Scientist: The target is a Pseudomonadota protein annotated as "Transposase and inactivated derivatives".

Target sequence: MARLARVVIPGHPHHVTQRGNGRARTFFEDGDYALYRDLLAANCKAADVQVWAWCLMPNHVHLILVPSDPDGLRRALARVHRSYAGAIQARRKRTGHFWILR

Starting nanobody, numbered sequentially along the chain: QVQLQESGGGLVQAGGSLRLSCAASGITVSDARVAWYRQTPGKQRERIAIISTDGSTYYVDSVKGRFTISRDDAKNTMYLQMNSLIPEDTAVYYCNLREWDGFNYVDFWGRGTQVTVSS

Co-folded model of the target and the binder:
């Protein structure tokens, strides 16, 4: 699960981080970064979340996101991370948790 | 070229209902975040209802349970159903469409329609 501030304030920037389970790599090839970015853009648009900044590292991500409502960050992030993990785990023929749960 | 046309405003007695419409041309309602705002003189424009592109809705507490935002994608039109109106709902109501690519956005605004609620 992505780490969020305890209070989500619509219209304000929020720092979001997410790491791979067991400090494992989350990005394995250049196409994986592109896939994550495309999923981020599509799902943030769908939930009316503006993306101010993103930094994709081999085993974690840092994002600056601005939601329009108290639930938009959770909706967007859950969709991005679940879809990305599903695509990567299917390609690598692995099961279990891709992202750290906390 | 983008045009938003509000209609349905007017004078109504407290306790009454109104339905505001916003017809859009030059932009597709189903591809955008849709919202209604209102403004009273001397105050900042307040966003009171939104539908995110994913269909999720949000209302400010002052209208929750009384107002319903909706859209008709086939007619390229959005609506605000306003029930149980009170004098504090008196304002100019604006429809808003936001079009964006995940990082940048452009807001389009209607010209506004007056709603006046008499006691």
């Amino acid at each position: 699960m992505a780490r969020l501030a305890r209070v989500v304030i619509p219209g304000h920037p929020h720092h979001v981080t997410q790491r791979g389970n067991g400090r494992a790599r989350t990005f394995f090839e250049d196409g994986d970064y592109a896939l994550y970015r495309d999923l981020l853009a599509a799902n943030c648009k769908a939930a009316d979340v503006q993306v101010w900044a993103w930094c994709l590292m081999p085993n974690h991500v840092h994002l600056i996101l601005v939601p329009s409502d108290p639930d938009g960050l959770r909706r967007a992030l859950a969709r991005v991370h679940r879809s990305y993990a599903g695509a990567i785990q299917a390609r690598r023929k692995r099961t279990g948790h891709f992202w750290i749960l906390r | 070229q983008v045009q938003l046309q509000e209609s349905g405003g007017g004078l109504v007695q407290a306790g009454g209902s109104l339905r505001l419409s916003c017809a859009a041309s030059g932009i597709t309602v189903s591809d955008a975040r849709v919202a209604w705002y209102r403004q009273t003189p001397g105050k900042q424009r307040e966003r009171i209802a939104i539908i995110s592109t994913d269909g999720s809705t949000y209302y400010v507490d002052s209208v929750k349970g009384r107002f319903t935002i909706s859209r008709d994608d086939a007619k390229n039109t959005m609506y605000l159903q306003m029930n149980s109106l009170i004098p504090e709902d008196t304002a100019v109501y604006y429809c808003n469409l936001r079009e964006w690519d995940g990082f940048n956005y452009v807001d389009f605004w209607g010209r506004g329609t007056q709603v006046t609620v008499s006691s």

Colleague: All the structures and outcomes here are computed predictions, so real binding may differ.

Scientist: The first candidate makes two replacements in the binder, V34M in CDR1 and T53K in CDR2. What happens?

Colleague: Predicted binding is reduced, so the starting design stays as the template. The binder's Thr53 rests against the target's Ala46, while Val34 has no consistent partner. The candidate cannot be placed reliably on the target. A lysine near the target's Lys45 might be repelled, but either replacement could be responsible.

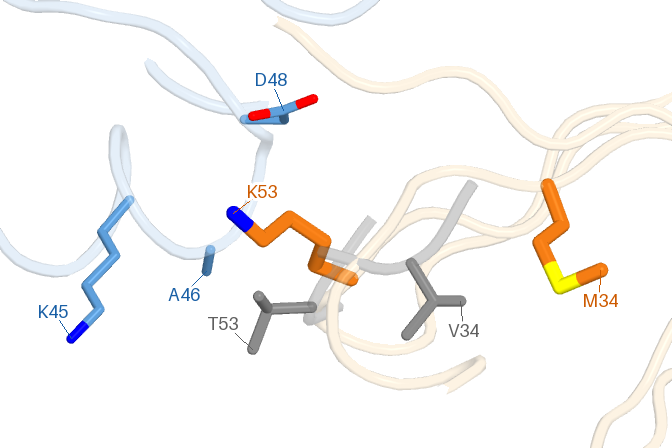
T53K and V34M with target Lys45, Ala46 and Asp48, showing old side chains in gray, new ones in orange and target residues in blue. Throughout, dashed lines are the polar contacts of just the one model drawn; some don't hold up in repeat predictions, and the text doesn't count them.

Scientist: What about S52R in CDR2 with F103I in CDR3?

Colleague: That is a poorer predicted binder, with an uncertain position on the target. The binder's Ser52 only grazes the target around Ala47, and Phe103 lies against target Val51 and Trp54. Arginine may be hard to accommodate, and isoleucine may cover that hydrophobic patch less well than a broad ring.

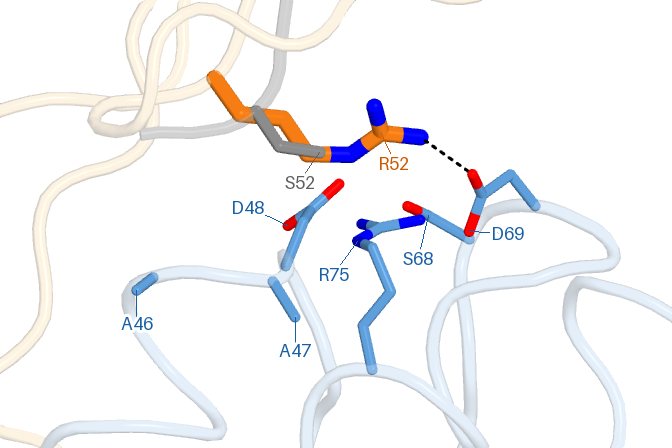
S52R with target Ala47, Asp48, Asp69 and Arg75.

Scientist: And T53Y alone?

Colleague: Predicted binding is essentially unchanged, and the template stays. The tyrosine reaches target Lys45 as well as Ala46. Elsewhere, binder Tyr105 gains a hydrogen bond to target Gln50, while binder Trp100 loses contact with target Asp48. The gains and the loss may offset each other.

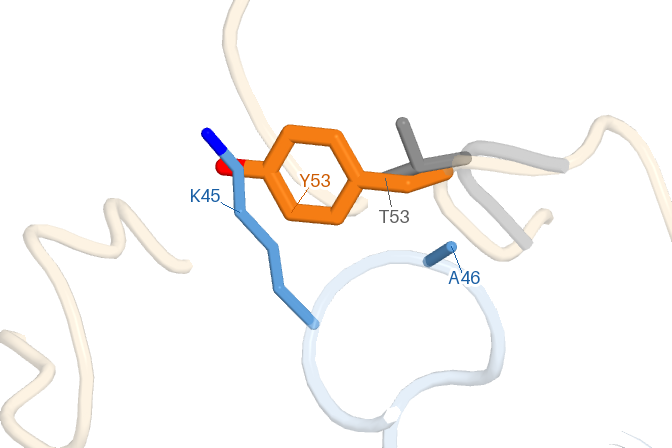
T53Y beside target Lys45 and Ala46.

Scientist: How does Y58W in CDR2 fare together with F103D?

Colleague: Predicted binding is reduced. The template's Tyr58 leans on Asp69 and Pro70 in a target loop, but the candidate has no dependable arrangement to compare. Tryptophan needs more room, and aspartate brings a charge to the nonpolar patch that binder Phe103 covers. Either could be costly.

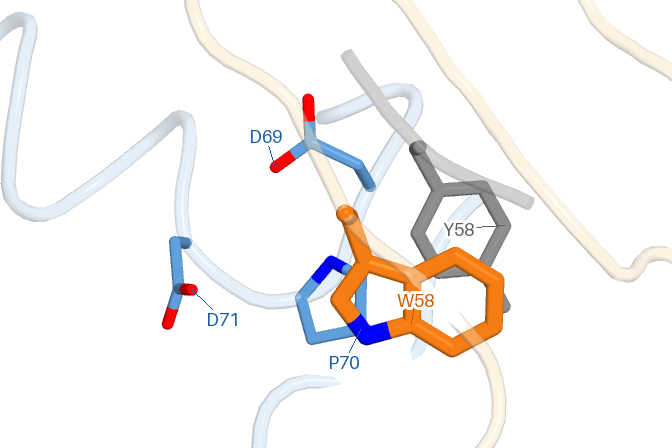
Y58W with target Asp69, Pro70 and Asp71.

Scientist: Suppose T53Y is paired with S52N.

Colleague: The pair gives a poorer predicted binder, whose placement is unclear. Since T53Y alone is neutral, suspicion falls on the asparagine or on the combination. Its amide may fit awkwardly where serine just skims the target.

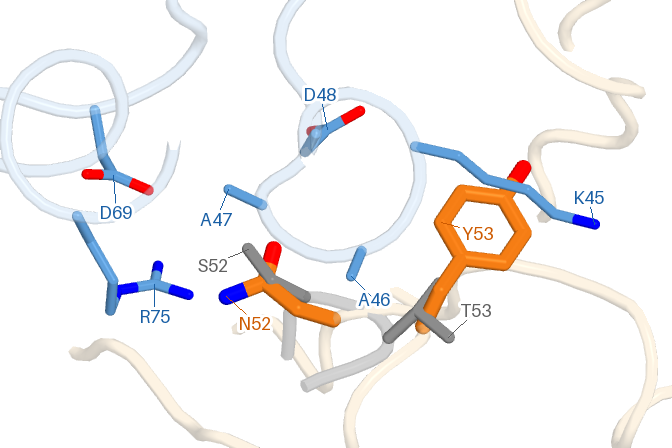
S52N and T53Y with target Lys45, Ala46, Ala47 and Asp48.

Scientist: What do S52K and T53L do at those same positions?

Colleague: Predicted binding is greatly improved, and this candidate becomes the template. Binder Lys52 lies along target Ala47 and Asp48, hydrogen-bonds to the Ala47 backbone and forms a salt bridge with Asp69. Binder Leu53 contacts target Lys45 and Ala46, and its backbone hydrogen-bonds to that of Ala46. In CDR3, Phe103 also reaches target Leu40, and Tyr105 hydrogen-bonds to target Gln50. CDR2 seems better seated, though neither replacement can take the credit alone.

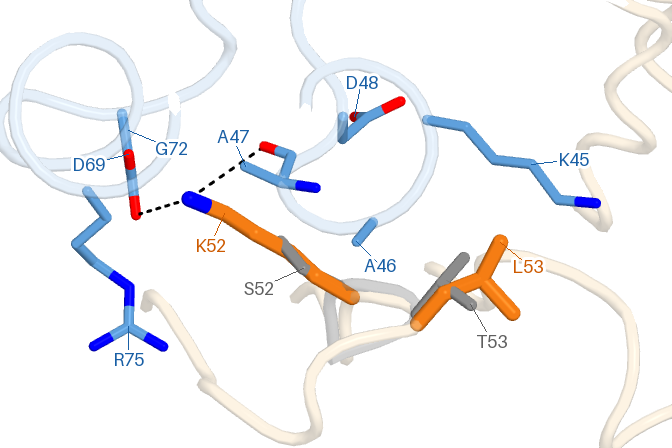
S52K and T53L with target Lys45, Ala46, Ala47, Asp48 and Asp69.

Scientist: From that template, what follows from L53W and F103Y?

Colleague: A much poorer predicted binder, with no trustworthy docking. Tryptophan may be too large for leucine's place against target Lys45 and Ala46. Tyrosine adds a polar hydroxyl to a ring that meets target Leu40, Ala41, Val51 and Trp54. Their effects cannot be separated here.

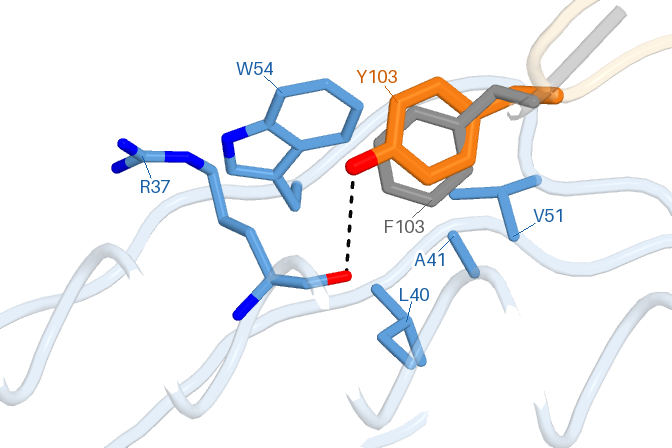
F103Y with target Arg37, Leu40, Ala41, Val51 and Trp54.

Scientist: What does R33Y do in CDR1?

Colleague: It sharply reduces predicted binding. Binder Arg33 sits against target Asp48 and forms a salt bridge with it. With tyrosine there, the complex is no longer well defined. This is a lone replacement, so the arginine matters, probably because a neutral ring cannot supply its charge pairing.

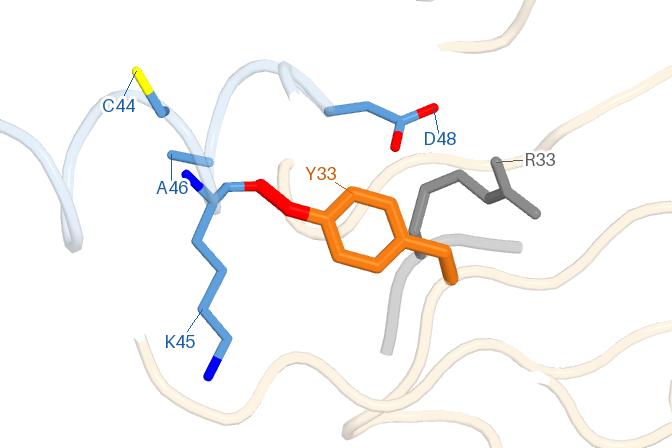
R33Y with target Cys44, Lys45, Ala46 and Asp48.

Scientist: And G102P in CDR3?

Colleague: Predicted binding is greatly reduced. Glycine and proline both just brush target Ala41, so the local contact explains little. Over in CDR2, however, Lys52 and Leu53 lose their hydrogen bonds to the target backbone. Proline restricts backbone shape and lacks an amide hydrogen, so it may alter CDR3 enough to shift how the whole binder sits.

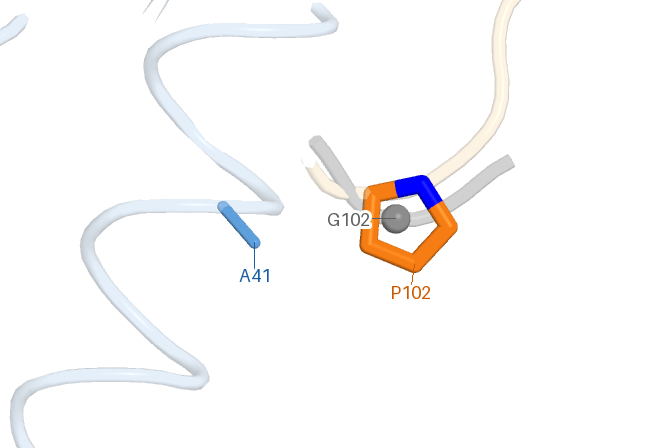
G102P near target Ala41.

Scientist: The next candidate carries D54W and S56W in CDR2. How does it do?

Colleague: It is a far poorer predicted binder, and its orientation is unresolved. The template's Asp54 forms salt bridges with target Arg75 and Arg79, plus a backbone hydrogen bond with Ala46. Binder Ser56 lightly meets that same Arg75. The tryptophans remove a complementary charge and add considerable bulk, and either change could explain the loss.

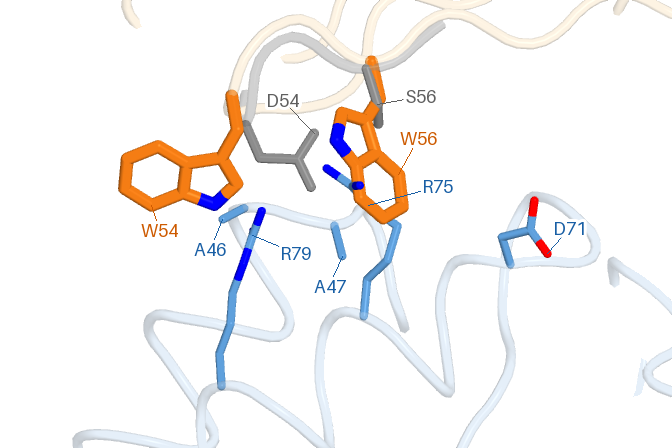
D54W and S56W laid onto the template's pose, with target Ala46, Arg75 and Arg79.

Scientist: What about tyrosine at binder position 53 in this template, L53Y?

Colleague: Predicted binding is strongly reduced. Tyrosine still touches target Lys45 and Ala46, but the backbone hydrogen bond to Ala46 disappears, as does the bond from binder Lys52 to target Ala47. The starting design lacks those bonds anyway, which may be why tyrosine matches threonine there yet falls well short of leucine here.

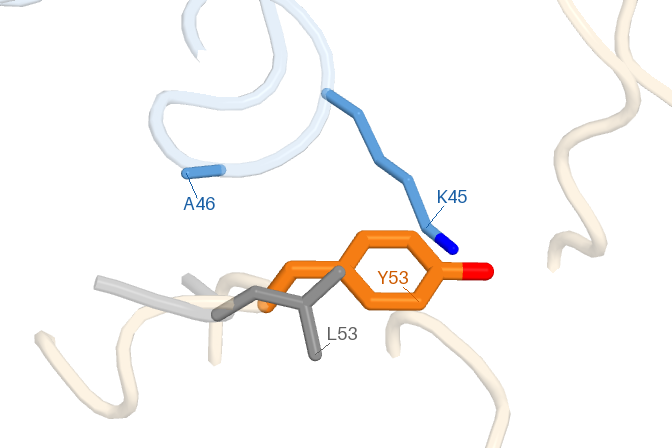
L53Y beside target Lys45 and Ala46.

Scientist: How do W100D and F103M work out in CDR3?

Colleague: They make a much poorer predicted binder, without a credible bound arrangement. Binder Trp100 lies against target Lys45 and Asp48. Aspartate gives up that ring surface and may be repelled by Asp48. Methionine keeps binder position 103 hydrophobic but is more flexible than phenylalanine, so it may contribute too.

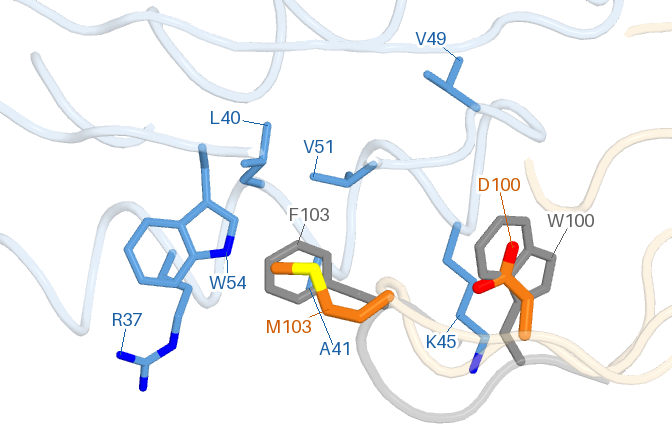
W100D and F103M with target Leu40, Lys45, Val51 and Trp54.

Scientist: And W100Y by itself?

Colleague: Predicted binding is improved, and the replacement joins the template. Tyrosine keeps tryptophan's contacts with target Lys45 and Asp48 and adds a hydrogen bond to Asp48. A ring bearing a hydroxyl seems well suited to this spot, offering both a flat surface and a donor for the acidic neighbor.

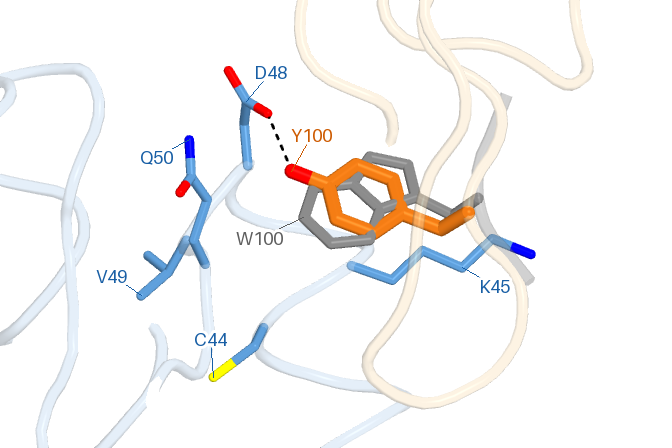
W100Y with target Lys45, Asp48 and Gln50.

Scientist: What if R33Y comes with Y58R?

Colleague: Predicted binding is greatly reduced, and no clear placement emerges. The pair removes both the arginine that pairs with target Asp48 and the ring that rests on target Asp69 and Pro70. R33Y is already damaging alone in the previous template. The new arginine does not rescue it, and its own effect remains unknown.

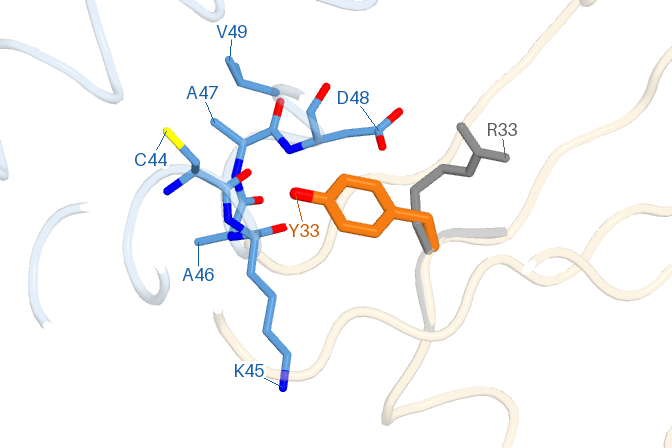
R33Y laid onto the template's pose, with target Lys45, Ala47 and Asp48.

Scientist: How about L53M with F103Y?

Colleague: That candidate is a poorer predicted binder. Binder Tyr103 retains the hydrophobic contacts from target Leu40, Ala41, Val51 and Trp54, and trades packing against Arg37 for a hydrogen bond to its backbone. Binder Met53 still meets target Lys45 and Ala46 but lacks leucine's backbone hydrogen bond. That loss, or the cost of burying a hydroxyl, may outweigh the new bond.

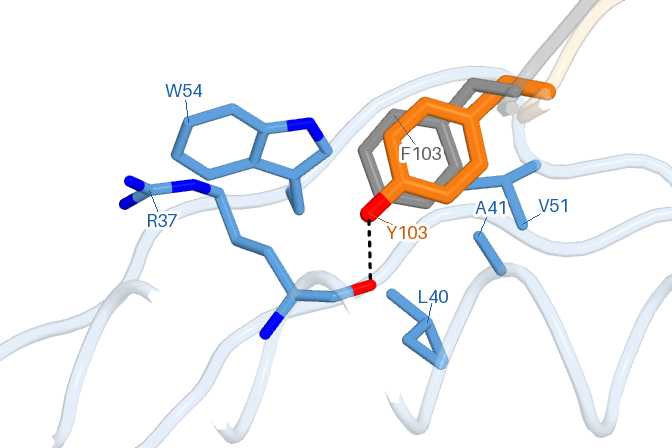
F103Y with target Arg37, Leu40, Ala41, Val51 and Trp54.

Scientist: What happens with K52S, which restores the original serine, plus D101Q in CDR3?

Colleague: This is a better predicted binder, and both replacements enter the template. The contacts do not explain why. Binder Ser52 touches target Ala47 but gives up lysine's hydrogen bond and its salt bridge to target Asp69, and neither residue at binder position 101 holds a steady contact. The credit cannot be divided, but Lys52 is evidently dispensable in this setting.

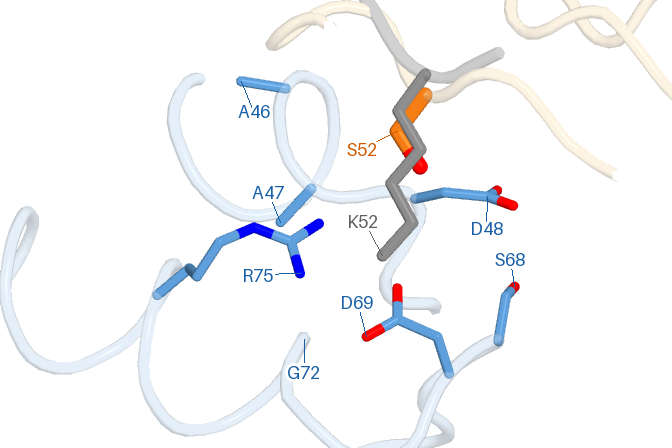
K52S with target Ala47, Asp48 and Asp69.

Scientist: And S52A together with L53F?

Colleague: Predicted binding is reduced. Locally little changes: alanine still meets target Ala47, and phenylalanine keeps leucine's contacts, including the backbone hydrogen bond with target Ala46. Farther away, binder Tyr58 gains contact with target Pro10, while binder Arg98 loses a salt bridge to target Asp48. A small shift that breaks this charge pair could be the cause, arising from either replacement.

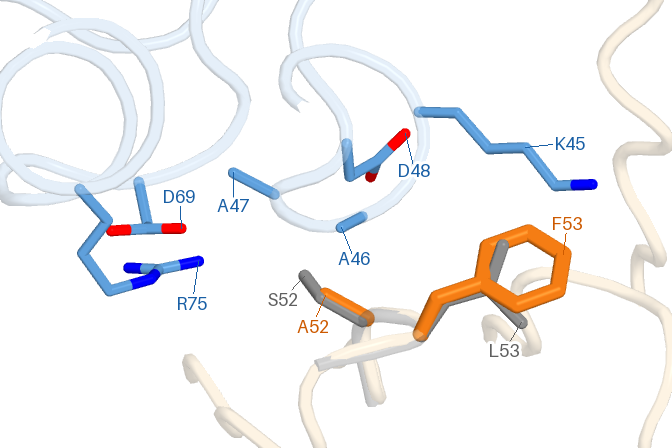
S52A and L53F with target Lys45, Ala46, Ala47 and Asp48.

Scientist: Which design comes out best overall?

Colleague: The template carrying T53L, W100Y and D101Q, with serine back at position 52. It is a far better predicted binder than the starting design, and its interface is modelled with confidence.

Final sequence: QVQLQESGGGLVQAGGSLRLSCAASGITVSDARVAWYRQTPGKQRERIAIISLDGSTYYVDSVKGRFTISRDDAKNTMYLQMNSLIPEDTAVYYCNLREYQGFNYVDFWGRGTQVTVSS

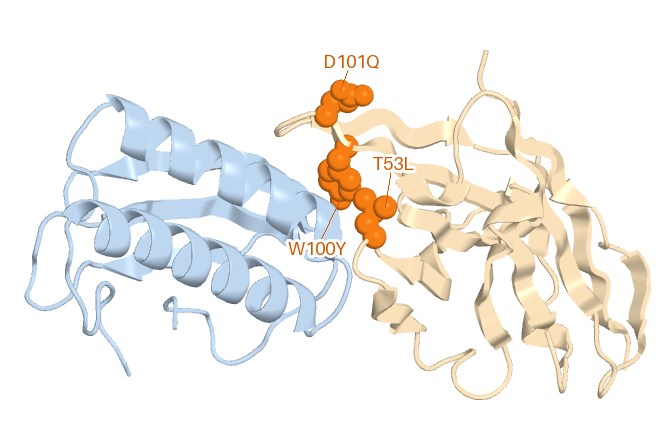
The whole final complex, with the target in pale blue, the binder in pale orange and side chains that differ from the start as orange spheres.

Scientist: So what does this target want from a binder?

Colleague: The predictions favor complementary charges in two places. Target Asp48 pairs with binder Arg33 and Arg98 and hydrogen-bonds with Tyr100, which does better there than tryptophan. Target Arg75 and Arg79 pair with the binder's acidic Asp54, supported by a hydrogen bond from Ser56.

They also favor a close fit of CDR2 against the helical target residues Lys45, Ala46 and Ala47. Leucine at binder position 53 features in every improved design, and a small serine suffices at 52. Aromatic rings cover other surfaces, with binder Phe103 on the patch formed by target Leu40, Ala41, Val51 and Trp54, and binder Tyr58 on target Asp69 and Pro70.

The clearest things to avoid in the binder, judging from single replacements, are tyrosine in place of Arg33 or Leu53, and proline in place of Gly102. With less certainty, because these come from paired replacements, the predictions also disfavor tryptophans in CDR2, aspartate at position 100 and giving up Phe103.